Biochemist: The target is a single-stranded DNA-binding protein from Actinomycetes.

Target sequence: MTGKTPMTITGNLCADIELRFTPNGVAVTNFTVASTPRHYNKQTLKWEDGETLFIRCRVWRDQAENMAESRLRKGTRVTVTGNLQQASWQDEQENKHTVYELEAEDVAASMRYAQVTVKRIVRDQQESGTHTTQTRGAEAAQPV

Starting binder: DKKAIREILAKLYEIAKKRGSLGDSFKKELFKLYRKLVKEKGLSKEEADEEFLFFLFDLKALFQ

Predicted complex (target, then binder):
């Protein structure tokens, strides 16, 4: 893990989640998070909004699909942790364009102002794992 | 149309995949070819530029 720039941002989705696929068939979603910091104003004795930061994010594979199947909407509050990436290119007139993007490792729905319902993702349990999931009744007799 | 733009990018994606790297001079060659194809097909420059951003980060992830 050399040279990566970790970043965490909490804010609101600027749009609904849309899923896409790369030419190789890899699921990915791109979205923007709007984070408005707050600061204390000693003269008004109130917290005030600062300038909004907009960060473009990307999420890969199963997490992208999970986000698309969740009920996330424009305005939903999320926390994104990941690594900041840069890409640049030159156009036909040799002008350099540089853009930044947060490559997400984890996206979480914030419960600061919302309630969240969780649906567990279950993968291919039919052959090997089916019997182990029945221990719930026995395990419930031994909480904590 | 986004569909036609994405078809162009899919071809460029395969070219980049075969090359195996994404240096500055190669990115310039890709962008020149991309703009030529977009212009020849009369596709929207604004939509094409946005799709190129997604493509560039898709490629970056491929070579990580």
């Amino acid at each position: 893990m050399t040279g990566k720039t970790p970043m965490t941002i909490t804010g609101n989705l600027c749009a609904d989640i849309e899923l896409r696929f790369t030419p190789n068939g890899v699921a990915v979603t791109n979205f923007t998070v709007a984070s408005t910091p707050r600061h204390y104003n000693k003269q008004t004795l109130k917290w005030e909004d600062g300038e909004t930061l907009f960060i473009r994010c990307r999420v890969w594979r199963d997490q992208a699909e999970n986000m698309a199947e969740s009920r996330l909407r424009k305005g939903t509050r999320v926390t994104v942790t990941g690594n900041l990436q840069q890409a640049s290119w030159q156009d036909e007139q040799e002008n350099k364009h540089t853009v930044y993007e947060l490559e997400a490792e984890d996206v979480a729905a914030s419960m600061r102002y919302a309630q969240v319902t969780v649906k567990r993702i279950v993968r291919d349990q039919q052959e090997s794992g089916t019997h182990t999931t029945q221990t719930r009744g026995a395990e419930a007799a031994q909480p904590v | 149309d986004k569909k036609a733009i994405r078809e162009i990018l899919a071809k460029l994606y395969e070219i980049a995949k075969k090359r195996g790297s994404l240096g500055d001079s190669f990115k310039k060659e890709l962008f020149k070819l991309y703009r030529k194809l977009v212009k020849e097909k009369g596709l929207s420059k604004e939509e094409a530029d946005e799709e190129f951003l997604f493509f560039l980060f898709d490629l970056k992830a491929l070579f990580q």

Structural biologist: The structures and binding effects here, however plausible, are computed rather than measured.

Biochemist: Round one is R35I+F57S+D58N. The binder's R35 grazes target E92, F57 lies against target R58, Q85, Q86, A87, V99, Y100 and E101, and D58 forms salt bridges with target R20 and R58. What happens?

Structural biologist: The modelled interaction gets weaker, and no reliable pose emerges. Losing a large ring and an acidic partner for two arginines could both matter, but the effects can't be separated.

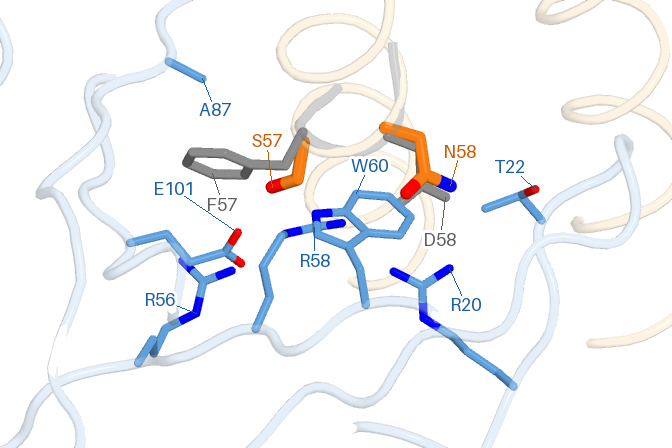
F57S and D58N laid onto the earlier pose near target R20, R58 and A87, with old side chains gray, new ones orange and target residues blue. Dashes in these pictures mark polar contacts in a single prediction; the text follows the consensus of the predictions, so the two can differ.

Biochemist: What about F57D alone, replacing that ring on the target's strands?

Structural biologist: It is predicted to be very damaging, leaving the binder's placement uncertain. Aspartate probably covers too little surface and brings a negative charge near target E101.

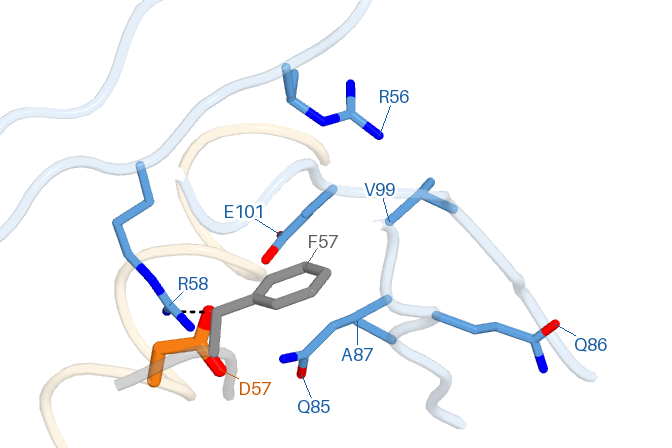
F57D with target R58, A87, V99 and E101.

Biochemist: In F31R+L56M+F57V, the same ring changes along with F31, which touches target W89 and D91, and L56, which touches target A87 and W89.

Structural biologist: That is far inferior by the score, with no dependable pose. Three hydrophobic contacts change at once, so blame can't be assigned from this round.

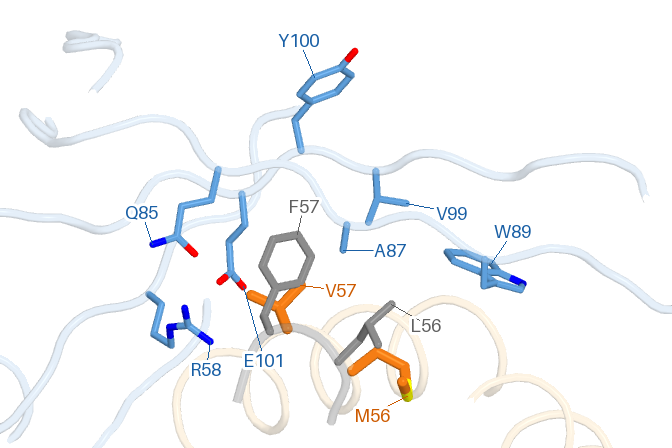
F57V and L56M with target A87, W89 and V99.

Biochemist: And F31Q+K60V+A61P? Besides F31 on target W89 and D91, this involves K60, brushing target Q85 and Q86, and A61, resting on target W60.

Structural biologist: It is predicted to weaken binding, and the docking is unresolved. Glutamine may cover the target's W89 poorly, or proline may disturb the binder's third helix.

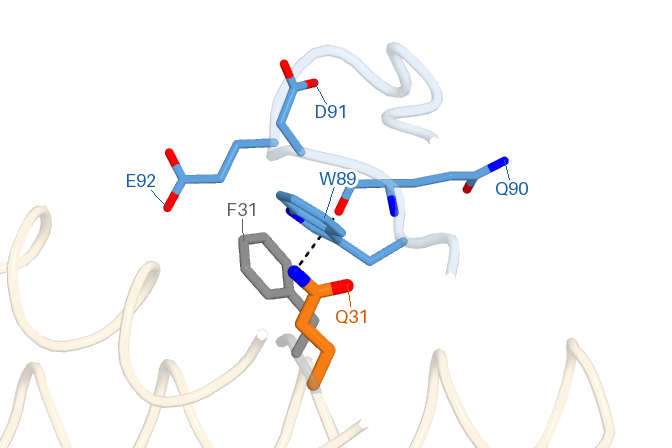
F31Q with target W89, Q90, D91 and E92.

Biochemist: How does F57V fare alone, at the patch around target A87 and V99?

Structural biologist: The modelled interaction gets much weaker, again without a trustworthy pose. Being hydrophobic seems insufficient: valine has a shorter reach and suits helices poorly.

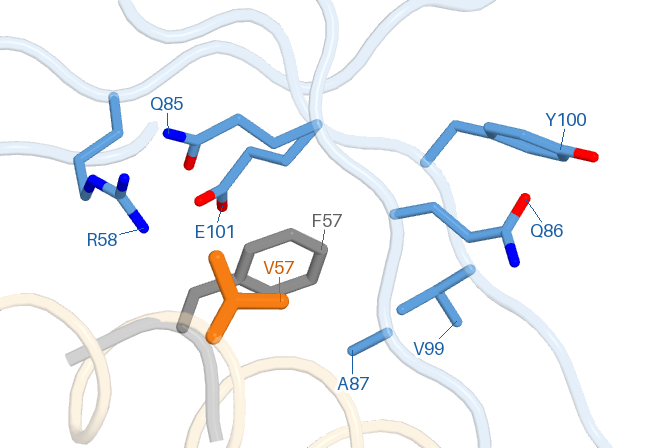
F57V with target Q85, A87, V99 and E101.

Biochemist: Y13D is in the first helix, where the tyrosine lies against target P23 and N24 and hydrogen-bonds to N24.

Structural biologist: This is expected to be a much weaker binder, and it has no clear placement. Aromatic rings stack well on proline, which a small charged group probably can't imitate.

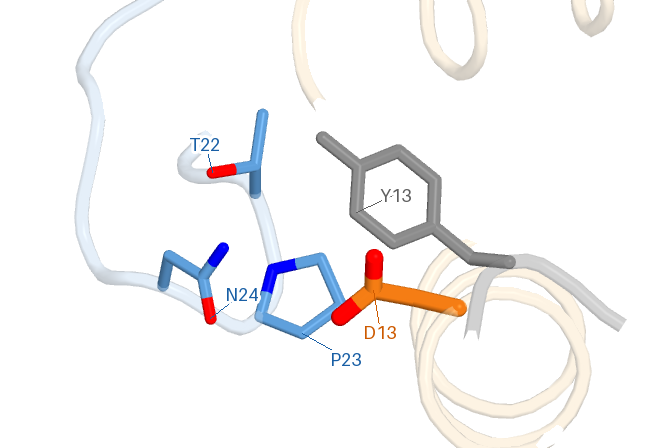
Y13D with target T22, P23 and N24.

Biochemist: What does L62M do? The leucine only skims target N24.

Structural biologist: It is predicted to be tolerated, with no gain, so it isn't kept. Methionine finds no lasting contact, and the binder's K17 loses its hydrogen bond to target N24. Neither contact appears to contribute much.

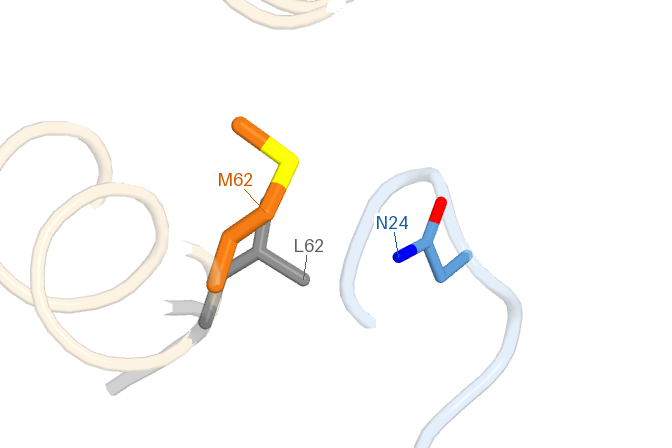
L62M with target N24.

Biochemist: F57Y adds a hydroxyl to the ring lying on target Q85 through A87 and V99 through E101.

Structural biologist: That is predicted to weaken binding sharply, and no convincing pose remains. Perhaps the site has no room or partner for the hydroxyl, though there are no reliable contacts to confirm it.

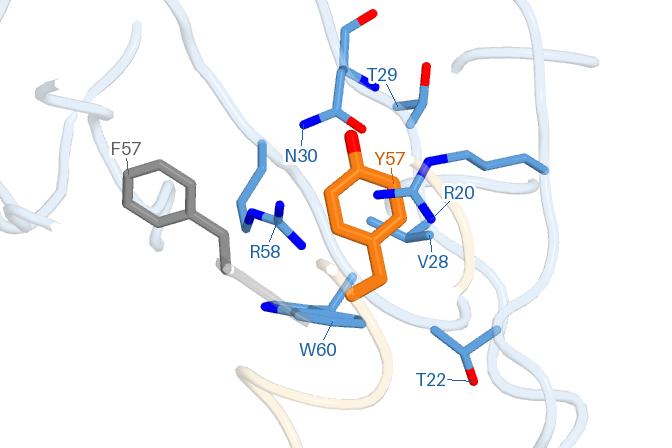
F57Y laid onto the earlier pose, with target R20, N30, R58 and W60.

Biochemist: K27Q changes a second-helix lysine that hydrogen-bonds to the backbone of target S88.

Structural biologist: By the score it is about level, so the starting sequence stays the working design. Glutamine just brushes target W89, and the binder's Y13 loses touch with target N24. Those hydrogen bonds look dispensable.

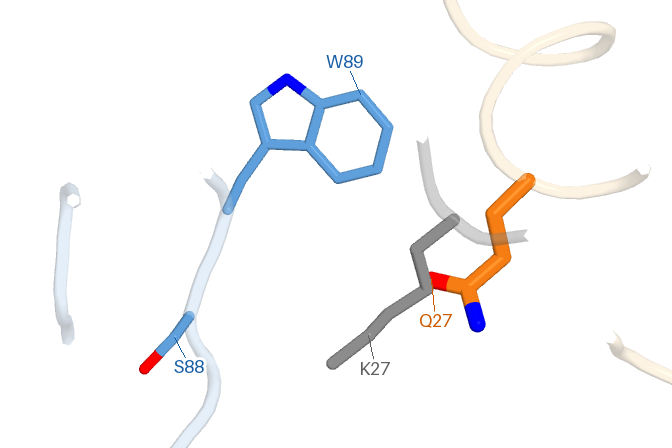
K27Q with target S88 and W89.

Biochemist: Consider F52Q+F57M+A61L. F52 sits against target W89, F57 on the patch around target A87, and A61 on target W60.

Structural biologist: The combination is predicted to be highly damaging, and its pose is uncertain. Two rings disappear while a small residue grows, and any of these changes could spoil the fit.

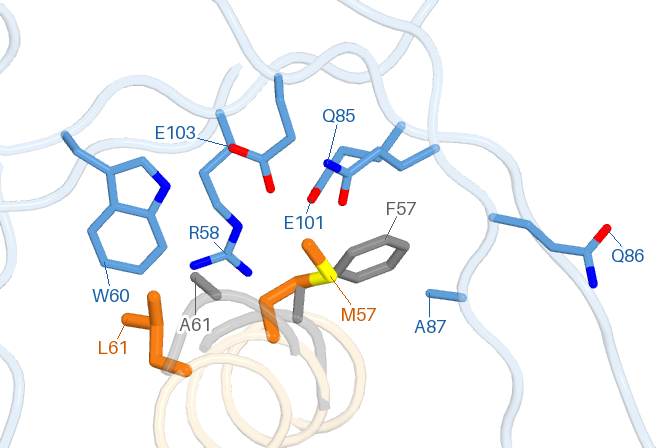
F57M and A61L with target R58, W60, Q85 and A87.

Biochemist: What of F52W, in place of the phenylalanine against target W89?

Structural biologist: It is predicted to strengthen binding greatly, and becomes the working design. W52 still meets target W89, while the binder's L53 gains target R56 and F57 loses target R58. The broader ring plausibly fills the space beside W89 better, though the contacts alone don't explain so large a gain.

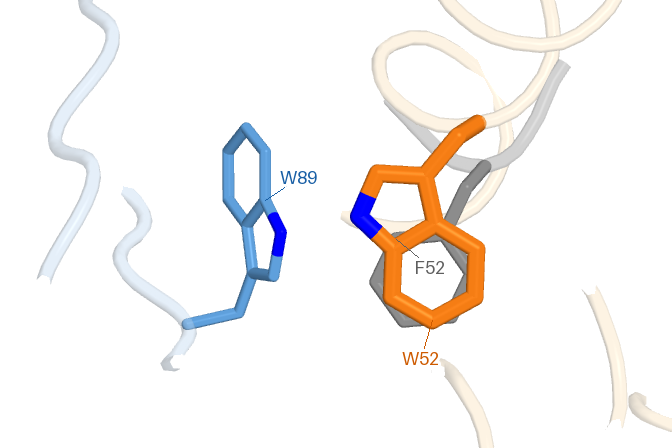
F52W with target W89.

Biochemist: Then R35H, on that background. R35 now lies against target E92 and forms a salt bridge with it.

Structural biologist: The modelled interaction is essentially unchanged, so arginine stays. Histidine touches the same glutamate and hydrogen-bonds to it, apparently an adequate substitute.

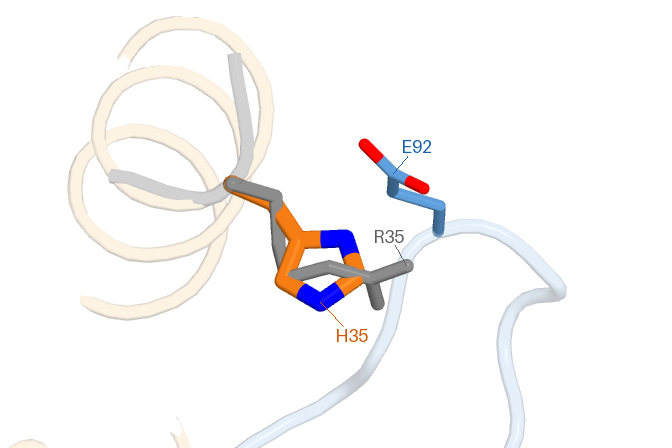
R35H with target E92.

Biochemist: What about R35K+F54W+L56A? R35 pairs with target E92, and L56 touches target A87 and W89. F54 lies on target N30 and makes a backbone hydrogen bond to target R58.

Structural biologist: It is far inferior by the score. K35 has no steady partner, A56 loses target A87, and Y13 slips off target N24. W54 keeps the old contacts and adds target F31 and R56, while the binder's E50 pairs with target R56 and K60 bonds to the backbone of target Q86. These additions may not repay the lost packing and salt bridge, but no single mutation is isolated.

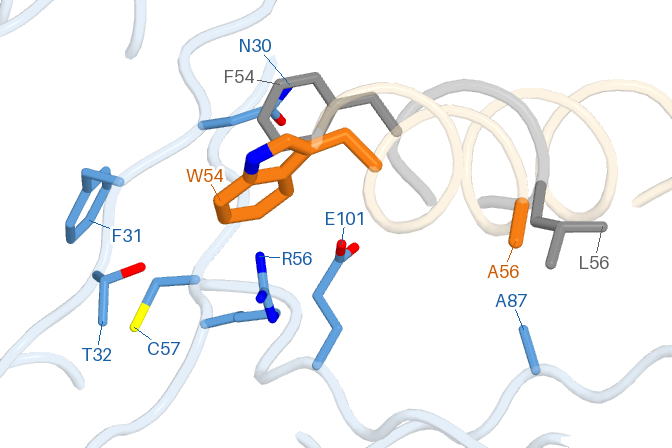
F54W and L56A with target N30, F31, R56 and A87.

Biochemist: In R6F+Y13I+F31L, R6 starts out paired with target E18 and pressed against the like-charged target R20. Y13 is on target P23 and N24, and F31 on target W89 and D91.

Structural biologist: Expect a much weaker binder. F6 merely grazes target P23, I13 keeps only P23, and L31 keeps only target W89. Salt bridges from the binder's K2 to target E18 and K28 to target E94 also vanish. The cost is plausibly spread over both ends of the interface.

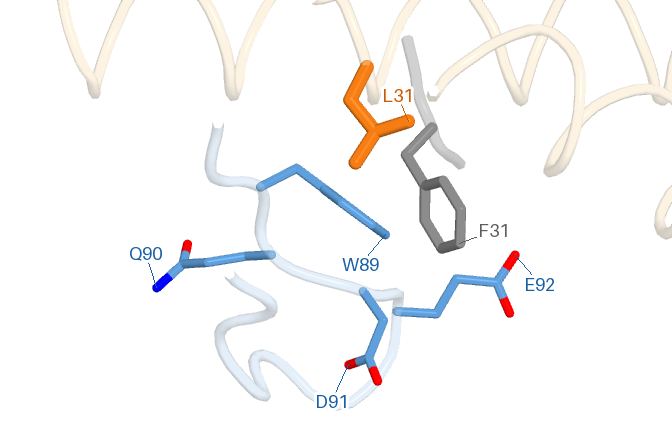
F31L with target W89, Q90, D91 and E92.

Biochemist: L62A shortens the leucine that skims target N24.

Structural biologist: It is predicted to be neutral and isn't adopted. Alanine makes no steady contact, D58 gains target T22, and K17 again loses its bond to target N24. Position 62 seems peripheral.

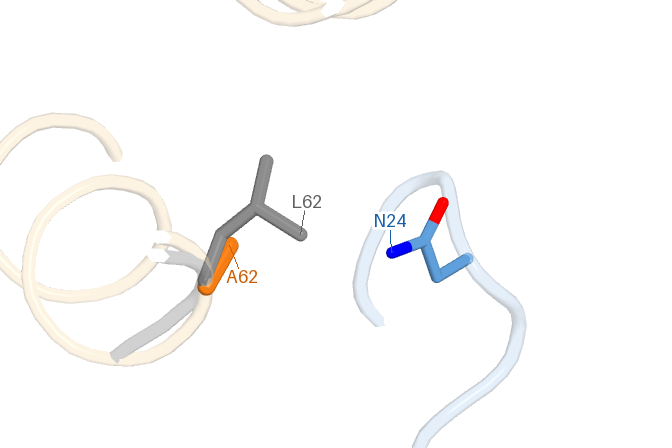
L62A with target N24.

Biochemist: And F31M+R35V+L56F? The old residues touch target W89 and D91, target E92, and target A87 and W89, respectively.

Structural biologist: The modelled interaction gets far weaker. The binder shifts, with M31 only brushing target W89 and Q90, V35 grazing E92, and F56 keeping just A87. F57 also loses target Y100, and K60 loses target Q85. Together the mutations probably undo the fit around the target's W89.

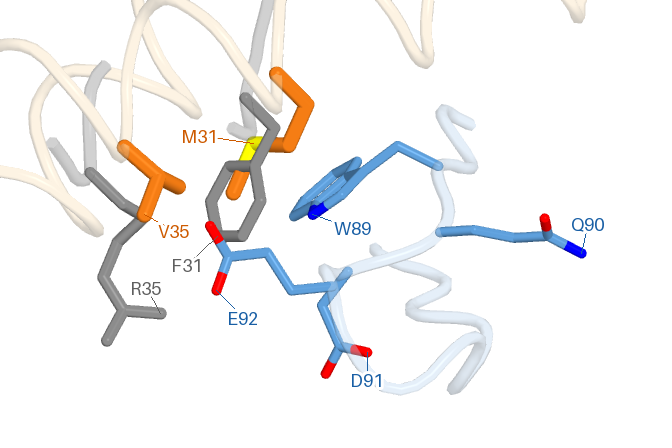
F31M and R35V with target W89, Q90, D91 and E92.

Biochemist: K17P replaces the first-helix lysine that hydrogen-bonds to target N24.

Structural biologist: It is predicted to be severely damaging. Proline has no stable contact, and Y13 also comes off target N24. Since the lysine's bond disappears harmlessly in other rounds, distortion of the helix is the likelier cause.

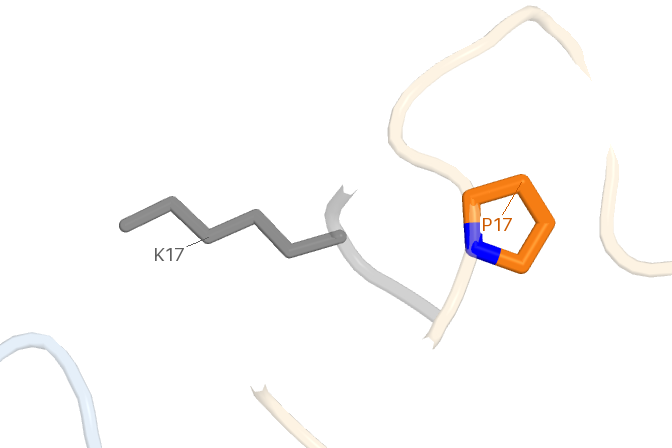
K17P, with the old binder laid onto the new pose and no target residue close enough to draw.

Biochemist: What about Y13F+F54N+L62Y? Y13 packs against target P23 and N24 and bonds to N24, F54 lies on target N30 with its backbone bond to target R58, and L62 skims N24.

Structural biologist: This is superior by the score and becomes the working design. F13 keeps the packing without the hydrogen bond, and Y62 still only skims target N24. N54 keeps the old contacts, touches target R20, and adds hydrogen bonds to target N30 and R56. E50 gains a salt bridge to target R56, and D58 touches target T22. A small amide may suit this polar surface better than a ring, although no mutation can be credited alone.

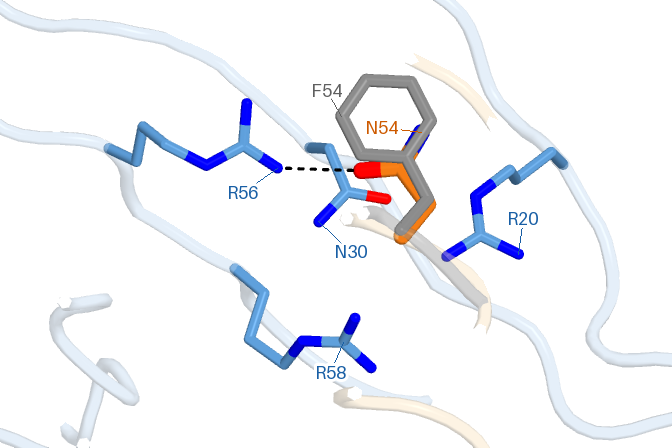
F54N with target R20, N30, R56 and R58.

Biochemist: Which design is best overall?

Structural biologist: That one, carrying Y13F+F52W+F54N+L62Y. It is expected to be a much stronger binder than the start, and its interface is confidently predicted.

Final binder: DKKAIREILAKLFEIAKKRGSLGDSFKKELFKLYRKLVKEKGLSKEEADEEWLNFLFDLKAYFQ

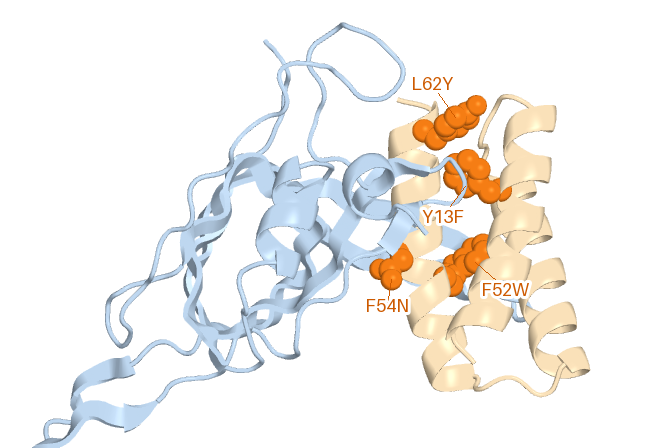
The final complex, with the target pale blue, the binder pale orange and side chains that differ from the start as orange spheres.

Biochemist: So what does this target want from a binder?

Structural biologist: The predictions favor phenylalanine at binder position 57, on the strands around target A87 and V99, where even tyrosine fares badly. They favor tryptophan at 52 against target W89, with F31, L53 and L56 alongside, and an aromatic ring at 13 on target P23.

Polar partners surround that packing in the best model. The binder's D58 and E50 meet the target's arginines, N54 bonds to target N30 and R56, and K2, R6, K28 and R35 meet target glutamates, though their individual worth is mostly untested. Positions 27 and 62 appear forgiving, and 35 accepts histidine. The predictions argue against replacing F57, losing the ring at 13, changing several residues around target W89 at once, or putting proline into the helices.